# Reading a nanobody interface on arginine deiminase

The target is arginine deiminase from Sphingobium, possibly a single domain of it: MTLDPADMKAFDACARIVTLASLHMDANDADALVRLFTEDLEFVRPSTYPDVAIRGRAELHAAIAERDRHMVSRHIASNIAPYRVSADRIVVKSYFTHFRGWRDIGSDEPIPITETLRSMGEYEDHLVCADGEWLIARRVAKFLFGGL

The starting binder is a nanobody of 126 residues: QVQLVESGGGLVQAGGSLRLSCAVSGRTFGLYFVGWFRQAPGKEREFVAGILLRRGTTYVADSAKGRFTISRDNAKNSVYLQMDSLKPEDTALYYCAASDWFSKSLLVLERLMDYWGQGTQVTVSS

A model of the two together, with the target as the first chain:
Amino acid sequence: MTLDPADMKAFDACARIVTLASLHMDANDADALVRLFTEDLEFVRPSTYPDVAIRGRAELHAAIAERDRHMVSRHIASNIAPYRVSADRIVVKSYFTHFRGWRDIGSDEPIPITETLRSMGEYEDHLVCADGEWLIARRVAKFLFGGL
Amino acid sequence: QVQLVESGGGLVQAGGSLRLSCAVSGRTFGLYFVGWFRQAPGKEREFVAGILLRRGTTYVADSAKGRFTISRDNAKNSVYLQMDSLKPEDTALYYCAASDWFSKSLLVLERLMDYWGQGTQVTVSS
Repeated sequence: MTLDPADMKAFDACARIVTLASLHMDANDADALVRLFTEDLEFVRPSTYPDVAIRGRAELHAAIAERDRHMVSRHIASNIAPYRVSADRIVVKSYFTHFRGWRDIGSDEPIPITETLRSMGEYEDHLVCADGEWLIARRVAKFLFGGL
Repeated sequence: QVQLVESGGGLVQAGGSLRLSCAVSGRTFGLYFVGWFRQAPGKEREFVAGILLRRGTTYVADSAKGRFTISRDNAKNSVYLQMDSLKPEDTALYYCAASDWFSKSLLVLERLMDYWGQGTQVTVSS
């Protein structure tokens, strides 16, 4: 199924984008994050029903750029599986493991594990190719463990 | 699931006070933010005030600053909106909302809310 060399290059690029999205989100790098998505992106959050999705780069940017900086967040992407849908569309399914805690700004002291919130779930990312560049057009996130 | 139940609404004369309560129940582990929003007839829903559950930091919209105070009682899993010096323009359906995510940007804040109550009516007569 994944032996086609052309698919392997596109799959690698899409998997890398999914990994980078987690890193940019956790770094609070709103500028870098939105550039991985299309301008008209839709991001359906784990506990959000359809009418409450983040839409467009401006909303995604605002969600990250103005986030509480006392929060430390790490999304660990794993089991990243790209699937080709068409010449210009790839779906990536993956797991995320999410750790979240709070500490004083500027502290590098590890947050005790007993003070962290932990959850696990799945991403389904729909990527499109435009001008030779793969971008996430739609992300759906769902919790399986822990969460809210 | 998480459930939010608002109470404390009613009819009050201008200059009066009301205290709204939002009781939060269900799977509340991980909730980070609780906020109050309001919608007057024919208008868009707008943010009023909110609180970070873990740190206690509060945010109050400009239209409510100096008049409304938000507080929490973590032992009762409740958030309160004390509304003083009420004006007829405060008349609206007031909603409690909660999320595990917070951004202070009004552009996206409402879209980050995961759970909503059914609302409690506040009517301020002149």

The nanobody's CDR3 loop lies along a target helix spanning Ala58 to Glu66 and reaches target Arg45. CDR1 and CDR2 meet a neighbouring patch around target His70, Arg100, Trp102 and Leu117. Residues are numbered sequentially along each chain, without an antibody numbering scheme.

All structures and binding effects here are computed, not measured. Each candidate carries mutations in the nanobody and is compared with the current lead, initially the starting design.

## CDR3 along the helix

What does L107H do to a leucine that rests on target Ala58 and Glu59?

Prediction: It ranks worse. Histidine finds no lasting contact, and binder Trp101 and Lys104 lose hydrogen bonds to the helix backbone. The polar ring probably sits less well here than leucine.

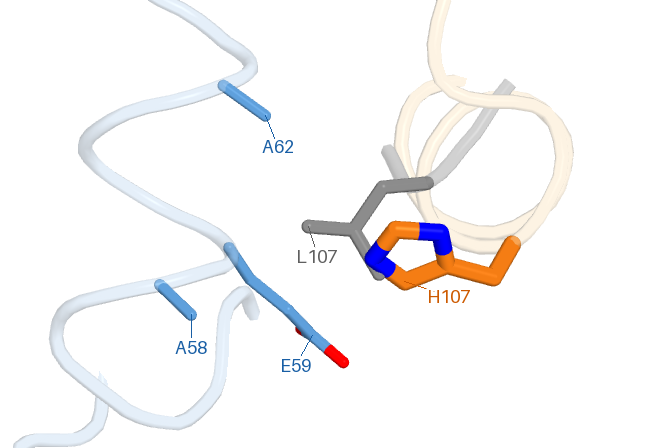
L107H near target Ala58, Glu59 and Ala62, with the old side chain gray, the new one orange and target residues blue. The close-ups each come from a single predicted structure, whose polar contacts are dashed; some don't hold up in repeat predictions, and the text doesn't count them.

How does R111T fare, replacing an arginine that pairs with target Glu59 but lies near target Arg55?

Prediction: The mutation is tolerated, though not kept. Threonine only grazes target Arg45, Val52 and Ala53. Losing the salt bridge may be offset by relief from the like charge.

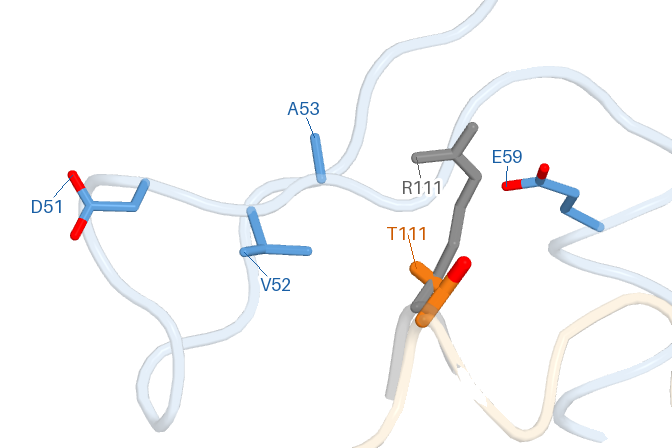
R111T with target Asp51, Val52, Ala53 and Glu59.

Binder Ser103 hydrogen-bonds to the backbone of target Ala62 and touches Ala63. What happens with S103H?

Prediction: Predicted affinity falls sharply, and no reliable binding arrangement emerges. A ring is probably too large so close to the helix.

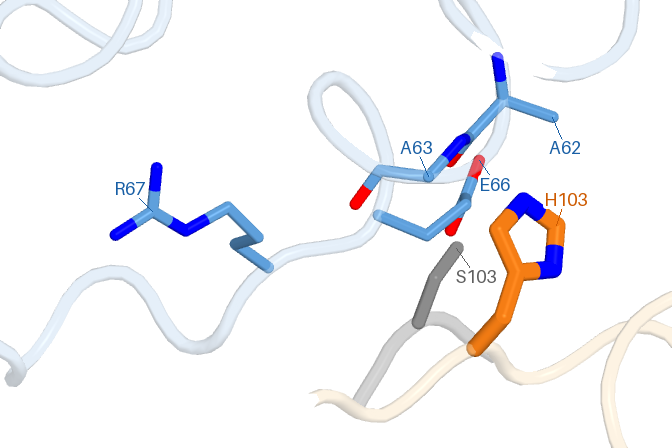
S103H with target Ala62, Ala63, Glu66 and Arg67.

And S103T, at that same serine?

Prediction: It ranks about level, so the lead stands. Threonine retains both the hydrogen bond and the packing, although binder Trp101 loses touch with target Ala63. A small hydroxyl side chain seems to suit this spot.

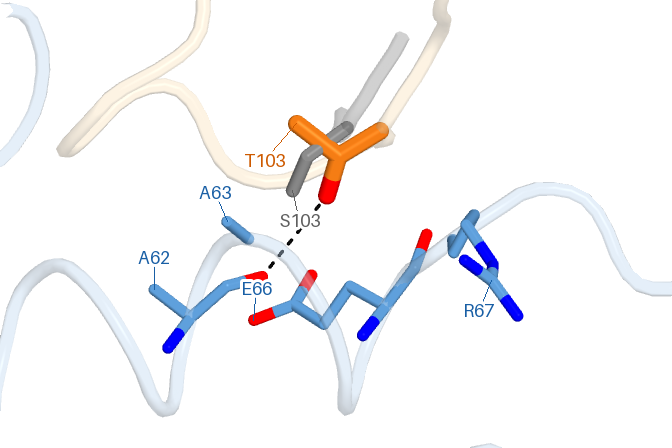
S103T with target Ala62, Ala63, Glu66 and Arg67.

What about V108T, where valine nestles against target Glu59, Ala62 and Ala63?

Prediction: It is predicted to be severely damaging, leaving the complex uncertain. Threonine has nearly valine's shape, so the likely cost is burying a hydroxyl against the alanines.

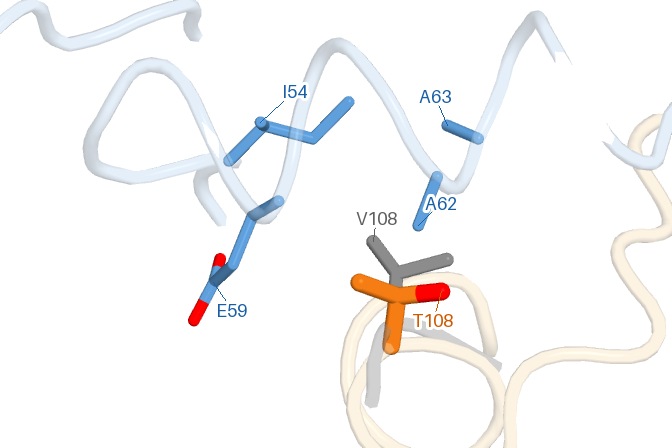
V108T with target Ile54, Glu59, Ala62 and Ala63.

Binder Ser105 touches target Glu66, while Leu112 lies against target Arg45, Ile54 and Ala63, its backbone hydrogen-bonded to Arg45. How does S105Y+L112F do?

Prediction: The pair ranks far worse, with no dependable placement. Either new ring could crowd the interface, and their effects cannot be separated here.

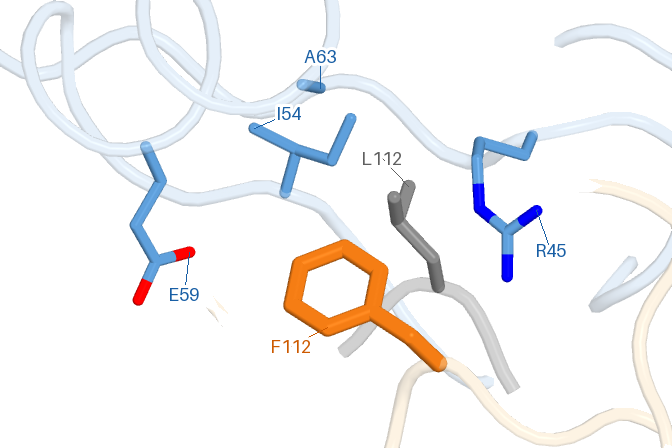
L112F with target Arg45, Ile54, Glu59 and Ala63.

What does L112D do at that same leucine?

Prediction: It is predicted to impair binding greatly, and no convincing complex forms. Despite the nearby target Arg45, a charge probably fits poorly against Ile54 and Ala63.

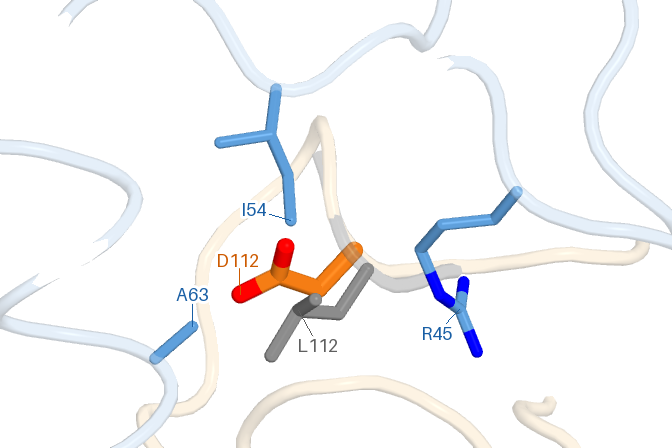
L112D laid onto the earlier design's pose, with target Arg45, Ile54 and Ala63.

## CDR1, CDR2 and the neighbouring CDR3 contacts

Binder Tyr32 packs against and hydrogen-bonds to target Asp68 and Trp102, while Ser99 just brushes target Arg45. What comes of Y32P+S99L?

Prediction: Predicted affinity drops steeply, and the binder's position becomes unclear. Proline could distort CDR1, or leucine could crowd the base of CDR3.

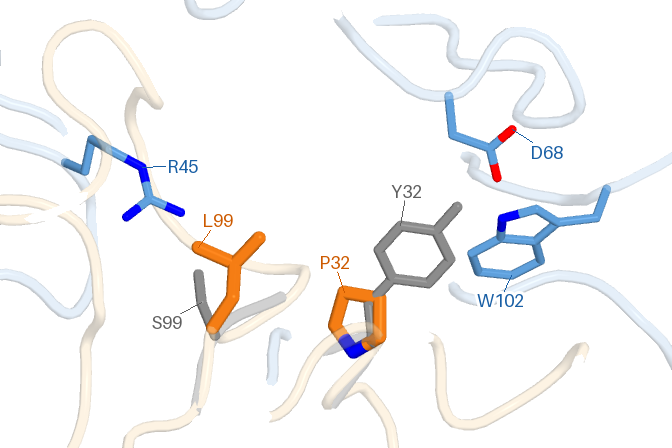
Y32P+S99L laid onto the earlier design's pose, with target Arg45, Asp68 and Trp102.

How does F29Y affect a phenylalanine lying on target Leu117?

Prediction: It is predicted to be advantageous and becomes the current lead. Tyrosine keeps that contact, reaches target Gly146 and hydrogen-bonds to the backbone of Arg118. The hydroxyl probably anchors the ring, outweighing a lost salt bridge between binder Asp100 and target Arg100.

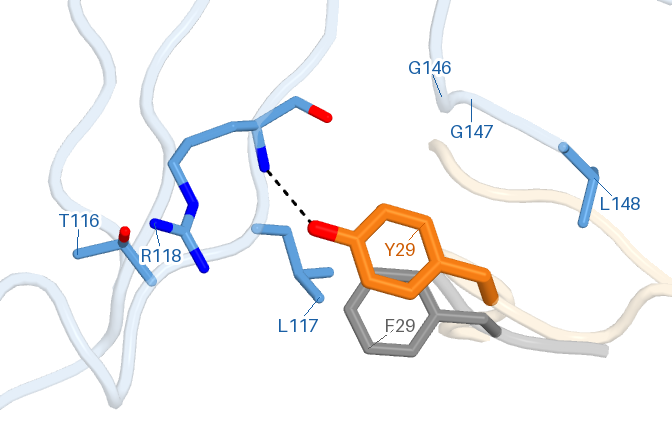
F29Y with target Thr116, Leu117, Arg118 and Gly146 to Leu148.

Binder Lys104 leans on target Glu66, and their backbones share a hydrogen bond. What follows from K104G?

Prediction: It ranks much worse, without a trustworthy pose. Glycine could still make the backbone bond, so lost packing or a floppier loop is the likelier cause.

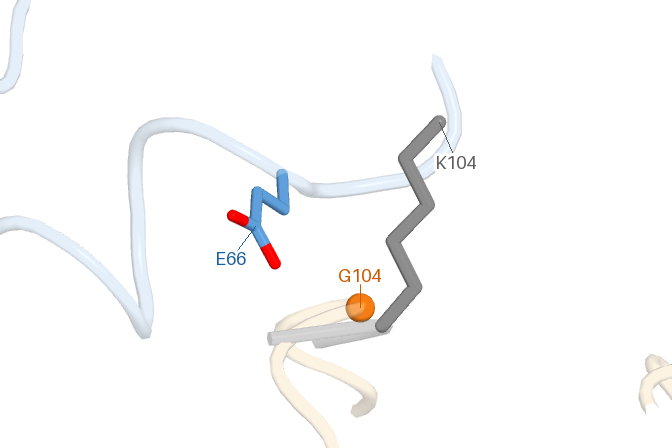
K104G with target Glu66.

In CDR2, Arg54 contacts target Trp102 and Leu117, and Arg55 touches and hydrogen-bonds to target His70. What does R54Y+R55Y bring?

Prediction: The pair is predicted to improve binding and joins F29Y in the lead. Tyr54 keeps the same partners, while Tyr55 lies on target His70 and Trp102 and hydrogen-bonds to Asp104. Aromatic rings plausibly suit this aromatic patch, but neither mutation can be credited alone.

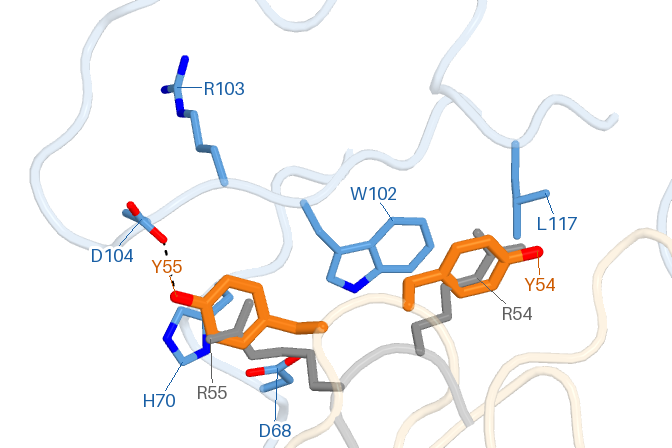
R54Y+R55Y with target Asp68, His70, Trp102, Arg103, Asp104 and Leu117.

How does S103H fare on this lead, where the serine still meets target Ala62 and Ala63?

Prediction: It again ranks far worse and yields no reliable complex. The changes in CDR1 and CDR2 apparently make no extra room at the helix.

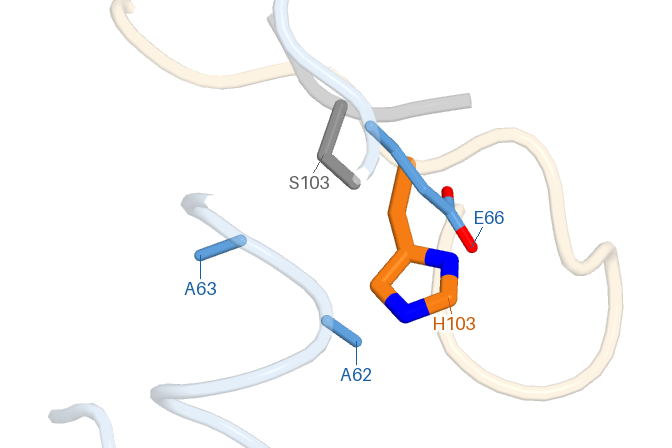
S103H with target Ala62, Ala63 and Glu66.

Binder Ser105 now touches target Ala62. What does S105Y do by itself?

Prediction: Predicted affinity falls. Tyrosine reaches target Glu59 as well as Ala62, but binder Asp100 loses its salt bridge to target Arg45, and both it and Leu31 leave target Leu148. The ring may nudge the nanobody out of position.

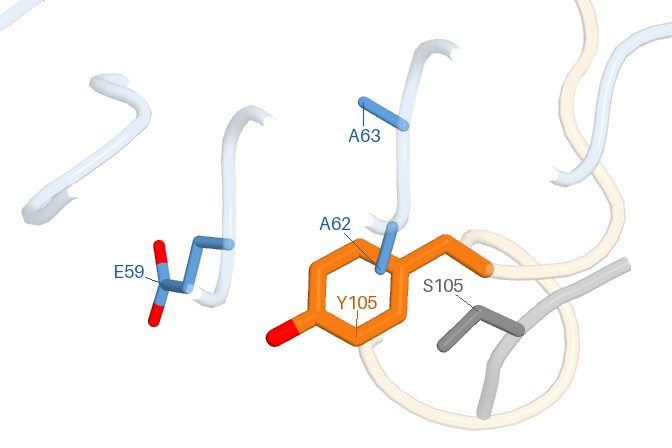
S105Y with target Glu59, Ala62 and Ala63.

Binder Tyr32 now rests on target Met71 and Trp102, hydrogen-bonding to Asp68 and Trp102, while Tyr55 spans target His70, Trp102 and Asp104. What about Y32W+Y55N?

Prediction: This candidate ranks worse. Tryptophan spreads over more of the target, including His70 and Gly101, but asparagine makes no stable contact and binder Tyr29 loses its hydrogen bond. Either mutation could be responsible, and broader contact at one position evidently guarantees nothing.

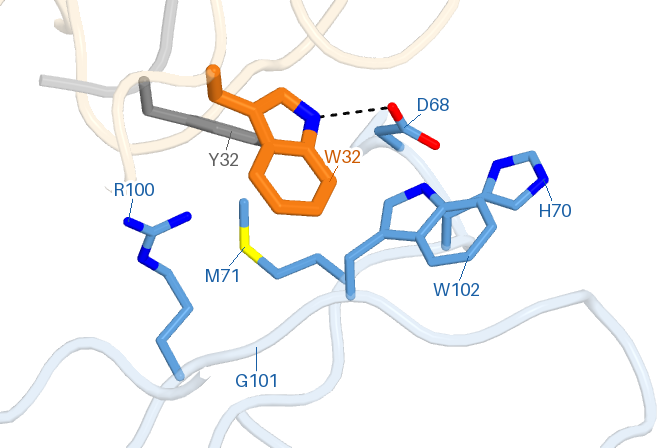
Y32W with target Asp68, His70, Met71, Arg100, Gly101 and Trp102.

Binder Asp100 pairs with target Arg45, touches Leu148 and hydrogen-bonds through its backbone to target Arg100. What does Y55D+D100E do, changing it along with that same Tyr55?

Prediction: It is predicted to be heavily damaging, with no credible pose. Asp55 may repel target Asp104, or the longer glutamate may misplace the salt bridge.

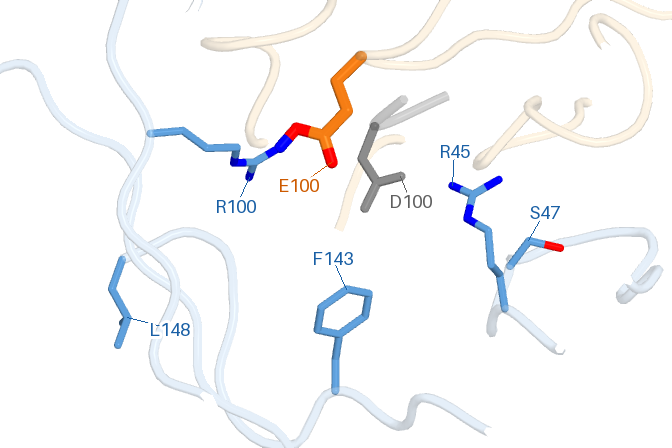
D100E with target Arg45, Ser47, Arg100, Phe143 and Leu148.

What happens with Y32E, replacing the tyrosine beside target Asp68, Met71 and Trp102?

Prediction: It ranks better and is carried forward. Glutamate keeps contact with target Trp102 and forms a salt bridge with Arg100, which probably outweighs the like charge of nearby Asp68. Binder Trp101 also gains packing against target Ile54 and Ala63.

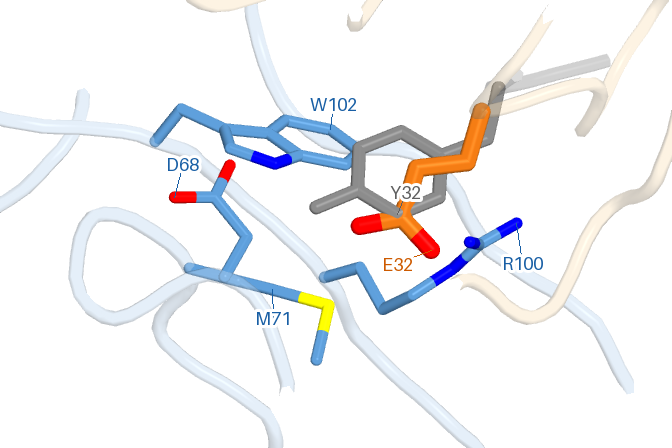
Y32E with target Asp68, Met71, Arg100 and Trp102.

Binder Leu31 sits against target Leu148. How does L31S fare?

Prediction: Predicted affinity falls a long way. Serine makes no lasting contact, and binder Tyr29 and Gly30 lose their hydrogen bonds to target Arg118 and Arg100. The leucine pairing probably holds CDR1 in place.

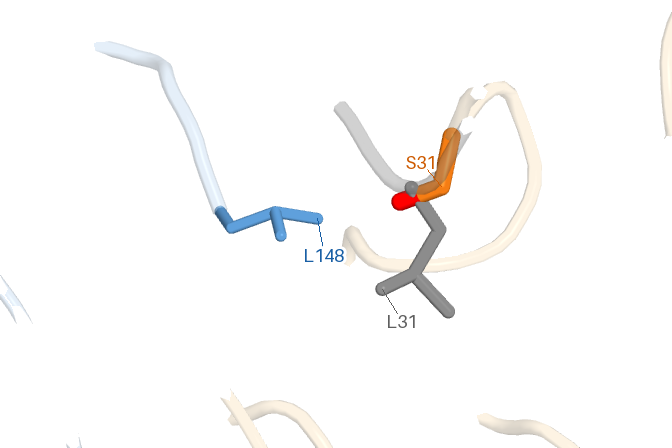
L31S with target Leu148.

## The whole interface

The best design carries F29Y+Y32E+R54Y+R55Y. It ranks far better than the start, and its interface is predicted with confidence.

Its sequence is: QVQLVESGGGLVQAGGSLRLSCAVSGRTYGLEFVGWFRQAPGKEREFVAGILLYYGTTYVADSAKGRFTISRDNAKNSVYLQMDSLKPEDTALYYCAASDWFSKSLLVLERLMDYWGQGTQVTVSS

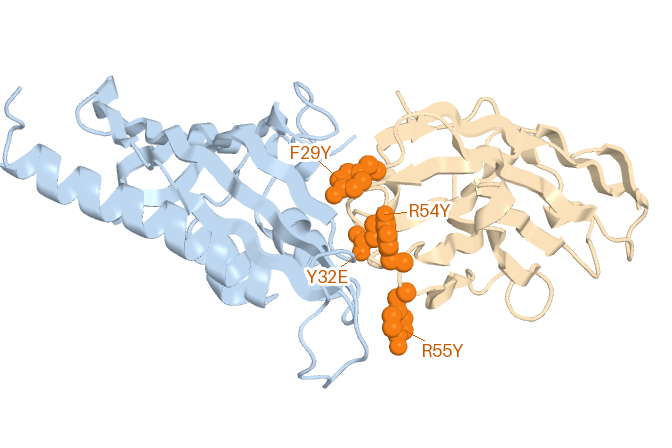
The final complex, with the target pale blue, the binder pale orange and side chains that differ from the start as orange spheres.

Along the target helix, the predictions favor the original CDR3: serine or threonine at binder position 103, lysine at 104, a small residue at 105, and nonpolar side chains at 107, 108 and 112. Arg111 appears replaceable. Binder Trp101 packs beside the helix and Asp100 and Asp114 pair with target Arg45 in the final model, though none was tested alone.

On the neighbouring patch, they favor tyrosine at binder position 29 reaching the target backbone, leucine at 31 against target Leu148, glutamate at 32 facing target Arg100, and tyrosines together at 54 and 55 near target Trp102 and His70. They argue against rings at 103 or 105, glycine at 104, and polar or charged replacements for the nonpolar contacts at 31, 107, 108 and 112.